Q: The target is pyridoxal phosphate homeostasis protein from Buchnera aphidicola subsp. Schizaphis graminum.

Target sequence: MNNININIKIIKKKIQYFLKKNNYPLKKIKIIAVSKNQGIDKIKLAISSGIHEFGENYVQEGIDKIQKLKKYQNIIWHFIGKVQSNKTKIIAENFDWCQTIDREKIAILLNKYREKKSFPMNVLMQINISNEVTKNGICIKNYKKLAKTISLMPNLNFRGIMMMPEVEKKMIKQNDNYKNGNFIFNELKKEYQSIDTLSLGTSFDIENALLFHSNMIRIGRFIFKNQVR

Starting nanobody, numbered sequentially along the chain: QVQLVESGGALVQPGGSLRLSCAASGRTSSILAVRWYRQAPGKEREWVAYINLINGDILYEDSVKGRFTISRDDARNTVYLQMNSLKPEDTAVYYCAATVNVRGIKTPYWGQGTQVTVSS

Here is the predicted structure of the unmutated complex.
Amino acid sequence: MNNININIKIIKKKIQYFLKKNNYPLKKIKIIAVSKNQGIDKIKLAISSGIHEFGENYVQEGIDKIQKLKKYQNIIWHFIGKVQSNKTKIIAENFDWCQTIDREKIAILLNKYREKKSFPMNVLMQINISNEVTKNGICIKNYKKLAKTISLMPNLNFRGIMMMPEVEKKMIKQNDNYKNGNFIFNELKKEYQSIDTLSLGTSFDIENALLFHSNMIRIGRFIFKNQVR
Amino acid sequence: QVQLVESGGALVQPGGSLRLSCAASGRTSSILAVRWYRQAPGKEREWVAYINLINGDILYEDSVKGRFTISRDDARNTVYLQMNSLKPEDTAVYYCAATVNVRGIKTPYWGQGTQVTVSS
Repeated sequence: MNNININIKIIKKKIQYFLKKNNYPLKKIKIIAVSKNQGIDKIKLAISSGIHEFGENYVQEGIDKIQKLKKYQNIIWHFIGKVQSNKTKIIAENFDWCQTIDREKIAILLNKYREKKSFPMNVLMQINISNEVTKNGICIKNYKKLAKTISLMPNLNFRGIMMMPEVEKKMIKQNDNYKNGNFIFNELKKEYQSIDTLSLGTSFDIENALLFHSNMIRIGRFIFKNQVR
Repeated sequence: QVQLVESGGALVQPGGSLRLSCAASGRTSSILAVRWYRQAPGKEREWVAYINLINGDILYEDSVKGRFTISRDDARNTVYLQMNSLKPEDTAVYYCAATVNVRGIKTPYWGQGTQVTVSS
């Protein structure tokens, strides 16, 4: 009765099939299970199915899960929600990754509050390619300055960038967005040796994300959904 | 490529003082920050103090604030922890850890520790 195991196998097969079909090198693609609104029991099932990295969108929910699953020594926790200034301390003290740095103030605060941890926090810069004021992420015109700021923070490891899909755009426009994301990622790789992570794609656009060389996919409901039968 | 050696641990009476040293060798220009930790017998390792070698920021755990002072000597590649007004609960092995830039990835390096014992 464990549909989570089946769903994870389907995703892994889909990724492998796409890489093979398109003559891409077989390489490790990280799957981040987006666990928002999921109970501890479902997270444990995902762990037993080979998932070691989880993404949480809400600080309070995420901290509760981190504490309750503390005895699982190999879990890597990603914060993937919007970072509020007053939550930076608890994020920096409890999460291994933050994928959603979008302004200098957040980078400075996360670095400051990571002072107790011997391991720096891994961070991604979230890019807002559409430049819509209602969307999260740093606008494309300002990413170089923010990247420099992050790279100078001794308690942060600047690992790359993250983008969210544009749900209601035409397919051609969405391809342009991920193409621009891959371009920014490669420009950052030229400048910073720490850049190795391009976090693009959810269950709805896995193939498009892989087409533009994503190596980290964030999958929520598809992993945790119940099969009707 | 970075090696850290702590020294200066000793037996001292309550109220006494000690200065610990964390001497770095190797690629010391790649060190970005240094932390002191301590671990008492049967307890978890706990953070004590922090210095950012880039911007000079210094922070202390509340229980040592006002009694401990972290400082640096860049010419000797050494970070110090001056410990005053020592109490029996300060008894621990003290470790320094450096955040080191290794090909763009910031990685912690640890010393072997130095024993501090506060006893009458």

A: Every structure and outcome here comes from prediction, with nothing measured.

Q: Briefly, what does S30A in the binder do to binding?

A: It has no predicted effect, so the starting design remains the incumbent, the best so far. Position 30 lies in CDR1, where neither serine nor alanine keeps steady contact with the target. Elsewhere, binder L32 and K106 lose their packing against target P154 and N157, respectively, at no evident cost.

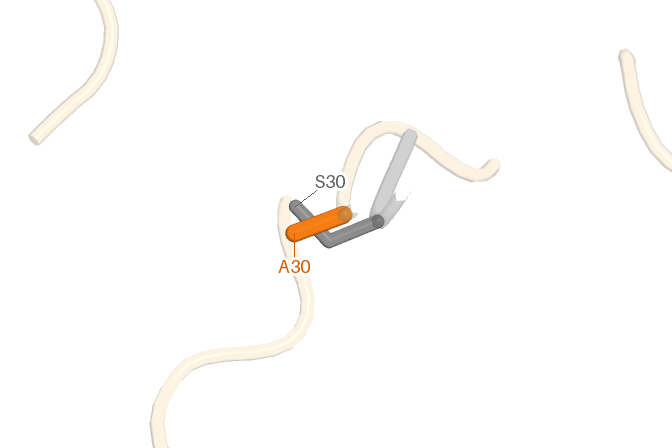
S30A has no target residue near enough to draw; close-ups show the old side chain in gray, the new one in orange and target residues in blue. In every panel, a dashed line is a polar contact in that particular model; a bond that most other predictions lack is treated as absent in the text.

Q: In what direction, if any, would R35T move binding?

A: Predicted binding stays put, and R35 remains. This CDR1 arginine hydrogen-bonds to target N155 and the backbone of target E115 and K117, whereas the short threonine only grazes K117. The binder shifts, and its Y37 trades backbone bonds at target K116 and S118 for one at K117. Such rearrangement may make up for the lost arginine.

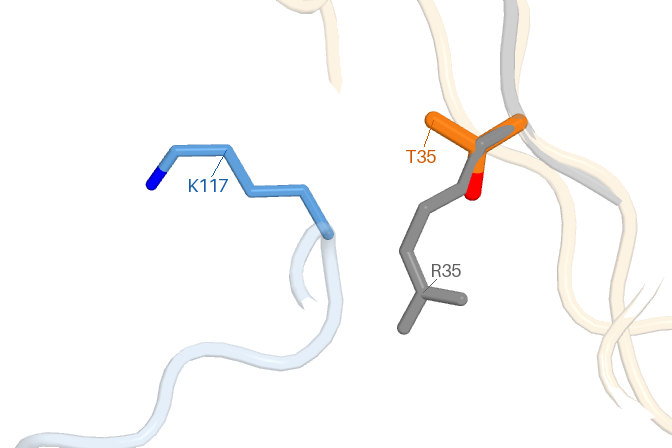
R35T beside target K117, with the old binder laid onto the new pose.

Q: Predict the consequence of Y50H, N52I and T99Y together for target engagement.

A: Engagement is expected to be unchanged, so none carries forward. In CDR2, Y50 rests against target E115 and N155 and hydrogen-bonds to the latter, while H50 only bonds to E115. Binder I52 and CDR3's Y99 turn glancing contacts into packing against target P154 and P120, respectively. Salt bridges also appear elsewhere, but gains and losses may cancel.

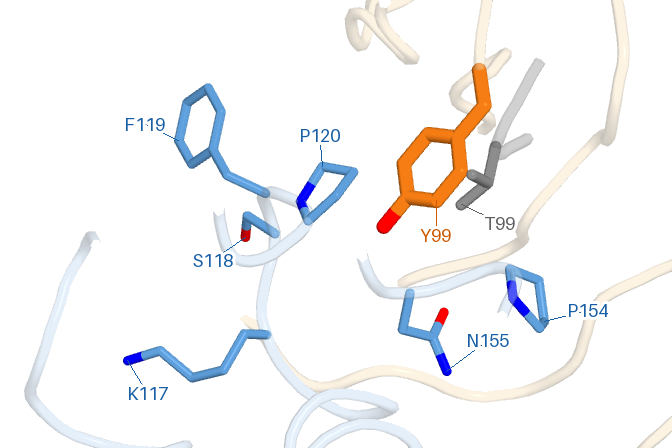
T99Y with target S118, F119, P120 and P154 among the residues drawn.

Q: D57R with N101L and R103K: good idea or bad idea for binding?

A: Good idea; predicted affinity rises, and this mutant becomes the incumbent. In CDR2, D57 has no steady partner, but R57 forms a salt bridge with target E115. In CDR3, position 101 still makes no lasting contact, and 103 still just brushes target Q193. Binder I105 also gains contact with target R159. The charge pair is a plausible contributor, though the mutations arrive together and none can claim the credit.

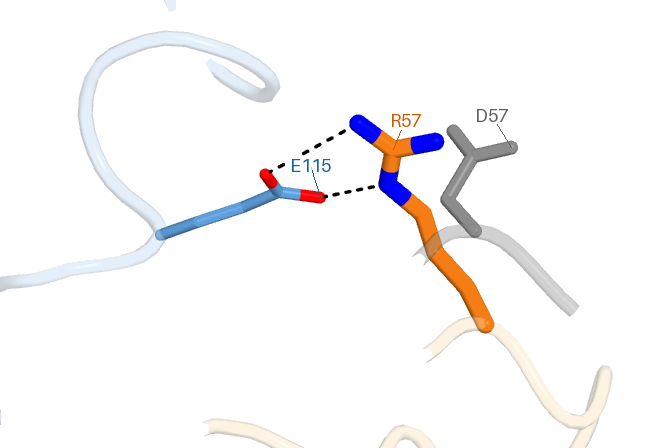
D57R beside target E115.

Q: True or false: relative to the incumbent, G56N would favor binding.

A: False; modelled binding is unaffected, and G56 stays. Neither residue at this CDR2 position holds a contact with the target, and the packing changes elsewhere seem to matter little.

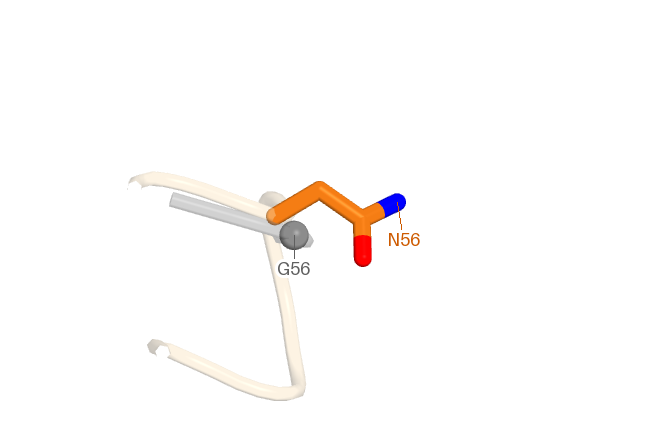
G56N, with no target residue close enough to draw.

Q: K106L: keep or toss, binding-wise?

A: Toss; predicted binding worsens sharply. K106 in CDR3 lies against target P120, P154 and N157 and hydrogen-bonds to the backbone of target M153 and L156. Leucine retains the packing and a main-chain bond to target N157, but has no amino group to offer backbone carbonyls. Binder R35 and Y37 lose bonds to the target backbone too. Hydrophobic packing alone appears insufficient at this site.

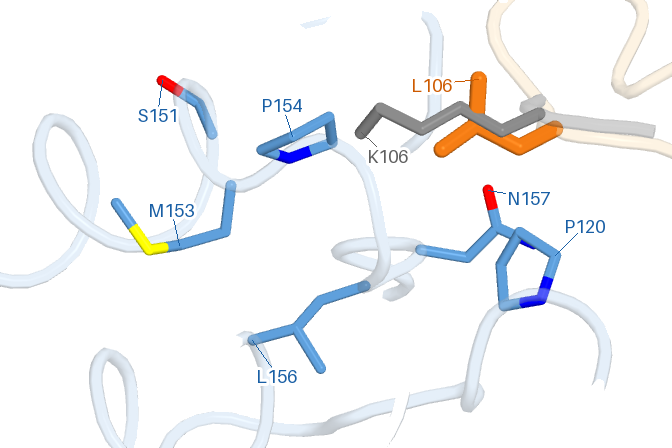
K106L among target P120, S151, M153, P154, L156 and N157.

Q: Briefly, I105Q and binding?

A: It slightly impairs predicted binding, so I105 stays. This CDR3 isoleucine sits against target R159 and S194, and glutamine keeps only the S194 contact. A branched, nonpolar side chain may fit better against the aliphatic part of the target arginine.

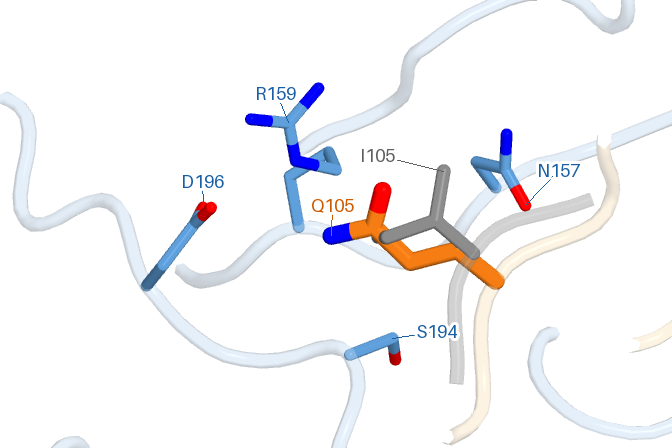
I105Q with target N157, R159, S194 and D196.

Q: Which way, if any, would K106V move binding?

A: Far downward in the prediction, and the incumbent stands. The mutant cannot be placed reliably on the target, so its contacts are unknown. Valine lacks both lysine's reach and its ability to donate side-chain bonds to target M153 and L156, which may explain the drop.

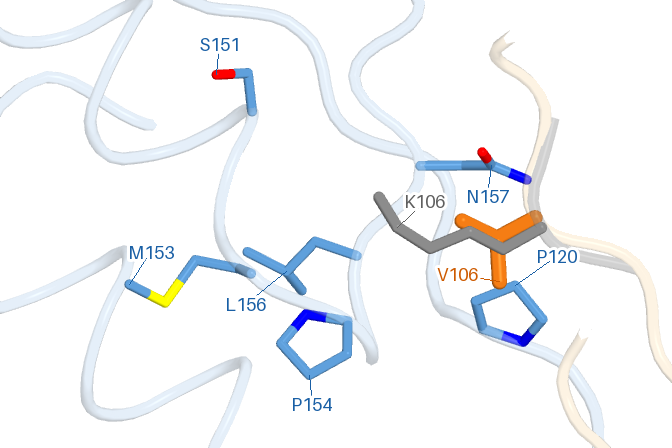
K106V with target P120, S151, M153, P154, L156 and N157.

Q: What would R35Q, R57K and K106H together mean for target engagement?

A: Much weaker engagement is predicted, and all are dropped. They alter the binder's CDR1 hydrogen bonds around target K117, its CDR2 salt bridge to target E115 and its CDR3 bonds to target M153 and L156. No trustworthy pose emerges. The earlier single mutants make losing K106 a likely cause, without clearing the other mutations.

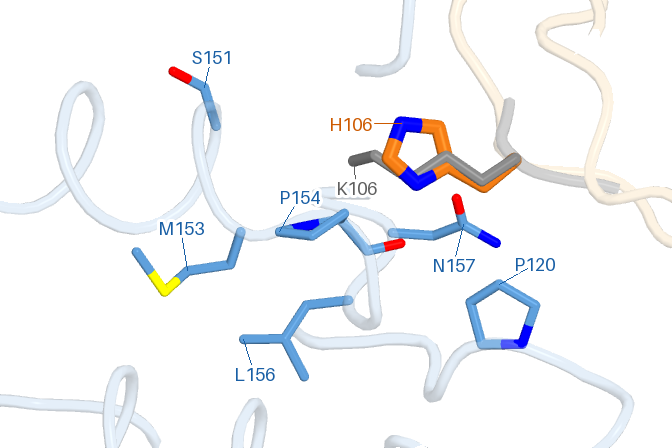
K106H with target P120, S151, M153, P154, L156 and N157.

Q: Is R57E a good or bad idea for binding?

A: Neither, really. Computed binding holds steady, and R57 stays. Glutamate gives up the salt bridge to target E115 and finds no stable partner, while binder L59 also loses touch with E115. The bridge therefore looks dispensable in this incumbent, a reason for caution in crediting it with the earlier gain.

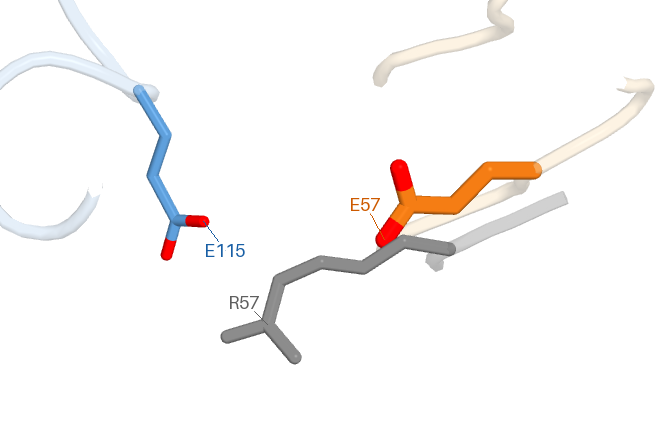
R57E beside target E115.

Q: True or false: K103R would favor binding over the incumbent.

A: False; binding is predicted to be unaffected, so K103 remains. Both long, positive side chains merely skim target Q193. Since this restores the starting residue, R103K probably contributes little to the earlier gain.

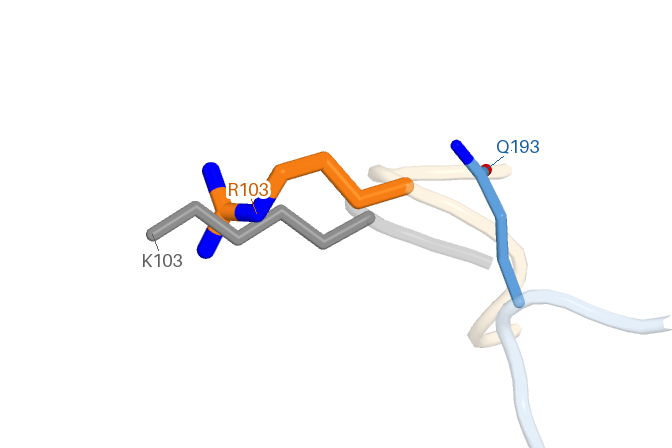
K103R beside target Q193.

Q: Keep or toss K103G?

A: Keep; predicted binding improves, making this the incumbent. Glycine, like lysine, hardly meets target Q193, so direct contact does not explain the result. Elsewhere, binder K106 regains a hydrogen bond to the backbone of target S151, and binder R35 gains contact with target E115 as binder L59 loses it. One inference is that glycine's backbone freedom helps CDR3 settle.

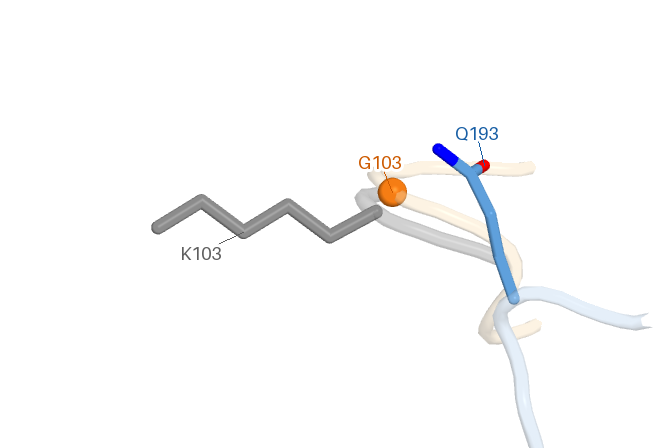
K103G beside target Q193.

Q: In brief, how does K106A affect binding?

A: It greatly impairs modelled binding and is discarded. Alanine keeps contact with target P120 and the main-chain bond to target N157, but loses the packing against P154 and N157 and the bonds to the target backbone at S151, M153 and L156. The binder also shifts. A methyl group seems unable to replace either lysine's long stem or its charged tip.

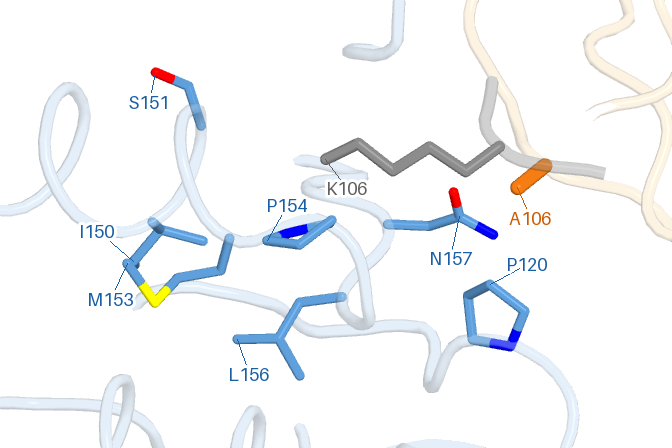
K106A with target P120, I150, S151, M153, P154, L156 and N157.

Q: In what direction, if any, would I58T, T99I and P108D move binding?

A: Steeply downward, by prediction, so the incumbent stays. Beforehand, I58 in CDR2 has no steady contact, T99 in CDR3 only skirts the target, and P108 in CDR3 rests on target S118 and F119. The mutant has no dependable pose. Putting a charge beside that phenylalanine while removing proline's rigidity could be costly, but this combination cannot assign blame.

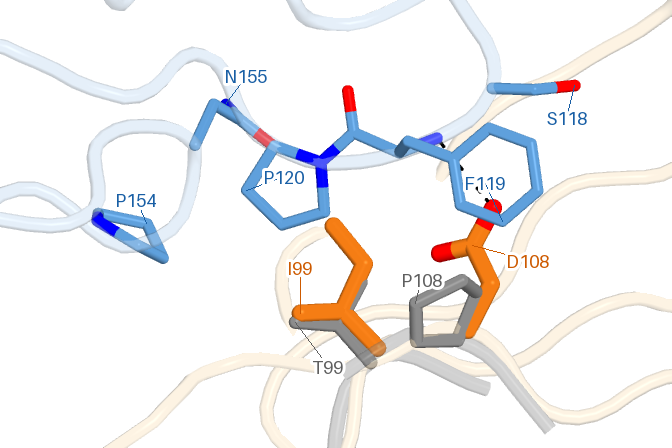
P108D and T99I with target S118, F119, P120, P154 and N155.

Q: Predict the consequence of R57E for engagement, now that the incumbent carries G103.

A: Weaker engagement is expected, and R57 is retained. Here the arginine both leans on target E115 and forms a salt bridge with it. Glutamate ends up near that like charge, and binder R35 and Y50 lose their packing there, while binder G104 loses a backbone bond to target Q193. In the earlier R57E mutant, glutamate has no steady contact, so the penalty may depend on how close the two acids sit.

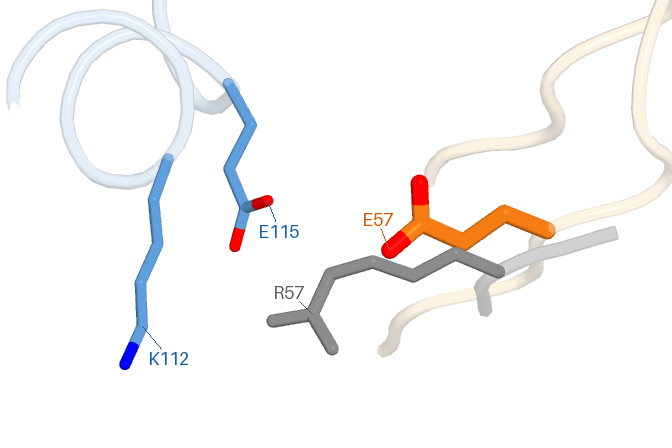
R57E with target K112 and E115.

Q: G103I, I105N and K106I: good idea or bad idea?

A: Bad idea; predicted binding drops a long way, and none is kept. These CDR3 mutations remove the flexible glycine, the isoleucine that meets target S194 and the lysine that bonds to the target backbone. The resulting pose is too uncertain to interpret. Losing K106 could be enough, though its share is not isolated.

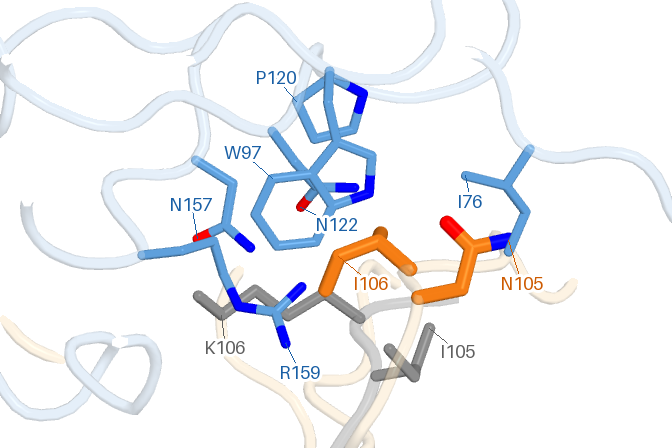
K106I and I105N with target I76, W97, P120, N122, N157 and R159, the old binder laid onto the new pose.

Q: True or false: I58T on its own would favor binding.

A: True, according to the prediction, and this mutant takes over as incumbent. Neither residue at this CDR2 position steadily touches the target, although neighboring binder L59 regains contact with target E115. The effect may be indirect, and the contacts do not settle why. It also suggests that the earlier loss with I58T owes more to T99I, P108D or the combination.

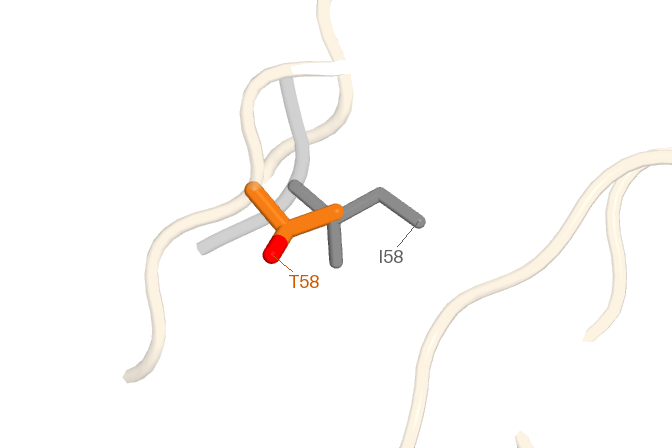
I58T, with no target residue close enough to draw.

Q: P108Q: keep or toss, binding-wise?

A: Toss; computed binding is far worse. Proline lies against target S118 and F119, and with glutamine the binder has no reliable placement. The ring may supply both a compact nonpolar surface and a restraint on CDR3's shape, neither of which a flexible polar residue offers.

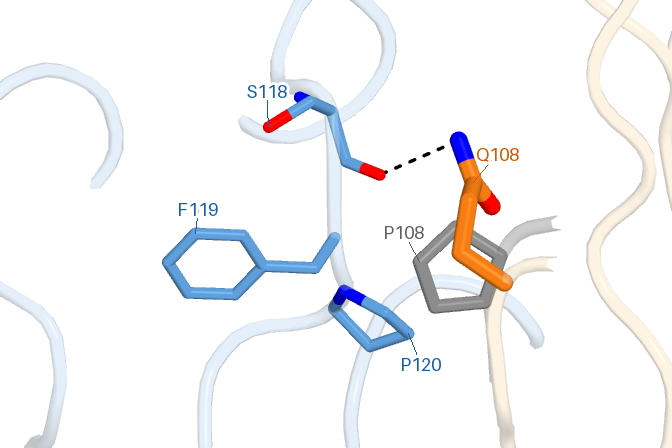
P108Q with target S118, F119 and P120.

Q: Briefly, N52W and binding?

A: It impairs predicted binding, so N52 stays. In CDR2, asparagine scarcely reaches target P154, whereas tryptophan presses against it. However, binder L32 loses its own contact with that proline, and binder R35 and Y50 lose packing against target S118 and E115, respectively. The large ring may crowd its neighbors, since the smaller isoleucine reaches P154 without a net penalty in the earlier combined mutant.

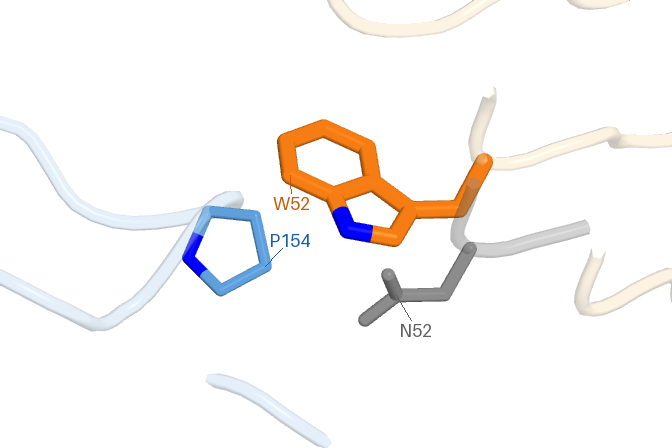
N52W beside target P154.

Q: Which design is best overall?

A: The incumbent carrying D57R, I58T, N101L and R103G relative to the start. It is predicted to bind far better than the starting nanobody, with a confidently modelled interface.

Its sequence is: QVQLVESGGALVQPGGSLRLSCAASGRTSSILAVRWYRQAPGKEREWVAYINLINGRTLYEDSVKGRFTISRDDARNTVYLQMNSLKPEDTAVYYCAATVLVGGIKTPYWGQGTQVTVSS

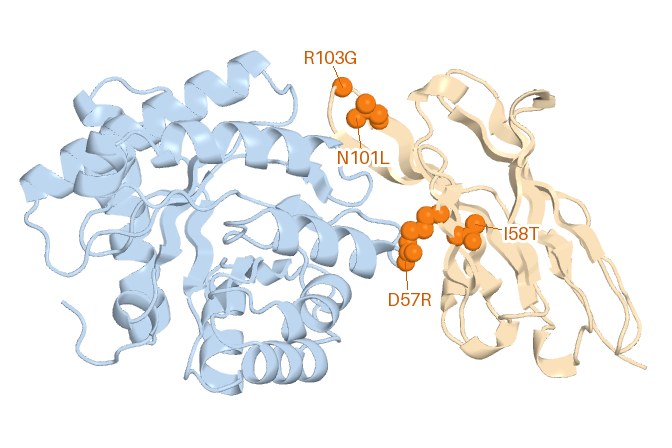
The whole final complex, with the target pale blue, the binder pale orange and side chains that differ from the start as orange spheres.

Q: What does this target want from a binder?

A: The predictions favor hydrogen bonds to the backbone of its loops, supported by close packing. The clearest preference is lysine at binder 106, with its stem against target P120, P154 and N157 and its tip bonding to target S151, M153 and L156. They also strongly favor proline at binder 108, against target S118 and F119, and mildly favor isoleucine over glutamine at binder 105, beside target S194.

Around target E115 to S118, binder R35, Y37, W47, Y50, R57, L59 and W110 form another patch. A positive side chain at binder 57 suits target E115, though its advantage depends on the surrounding design. R35T is tolerated, as is Y50H in combination, while the framework aromatics are untested. Glycine at binder 103 and threonine at 58 improve predicted binding with little or no direct contact, perhaps through loop shape.

The predictions argue against replacing binder K106 or P108, placing an acid close to target E115, or putting something as bulky as tryptophan at binder 52.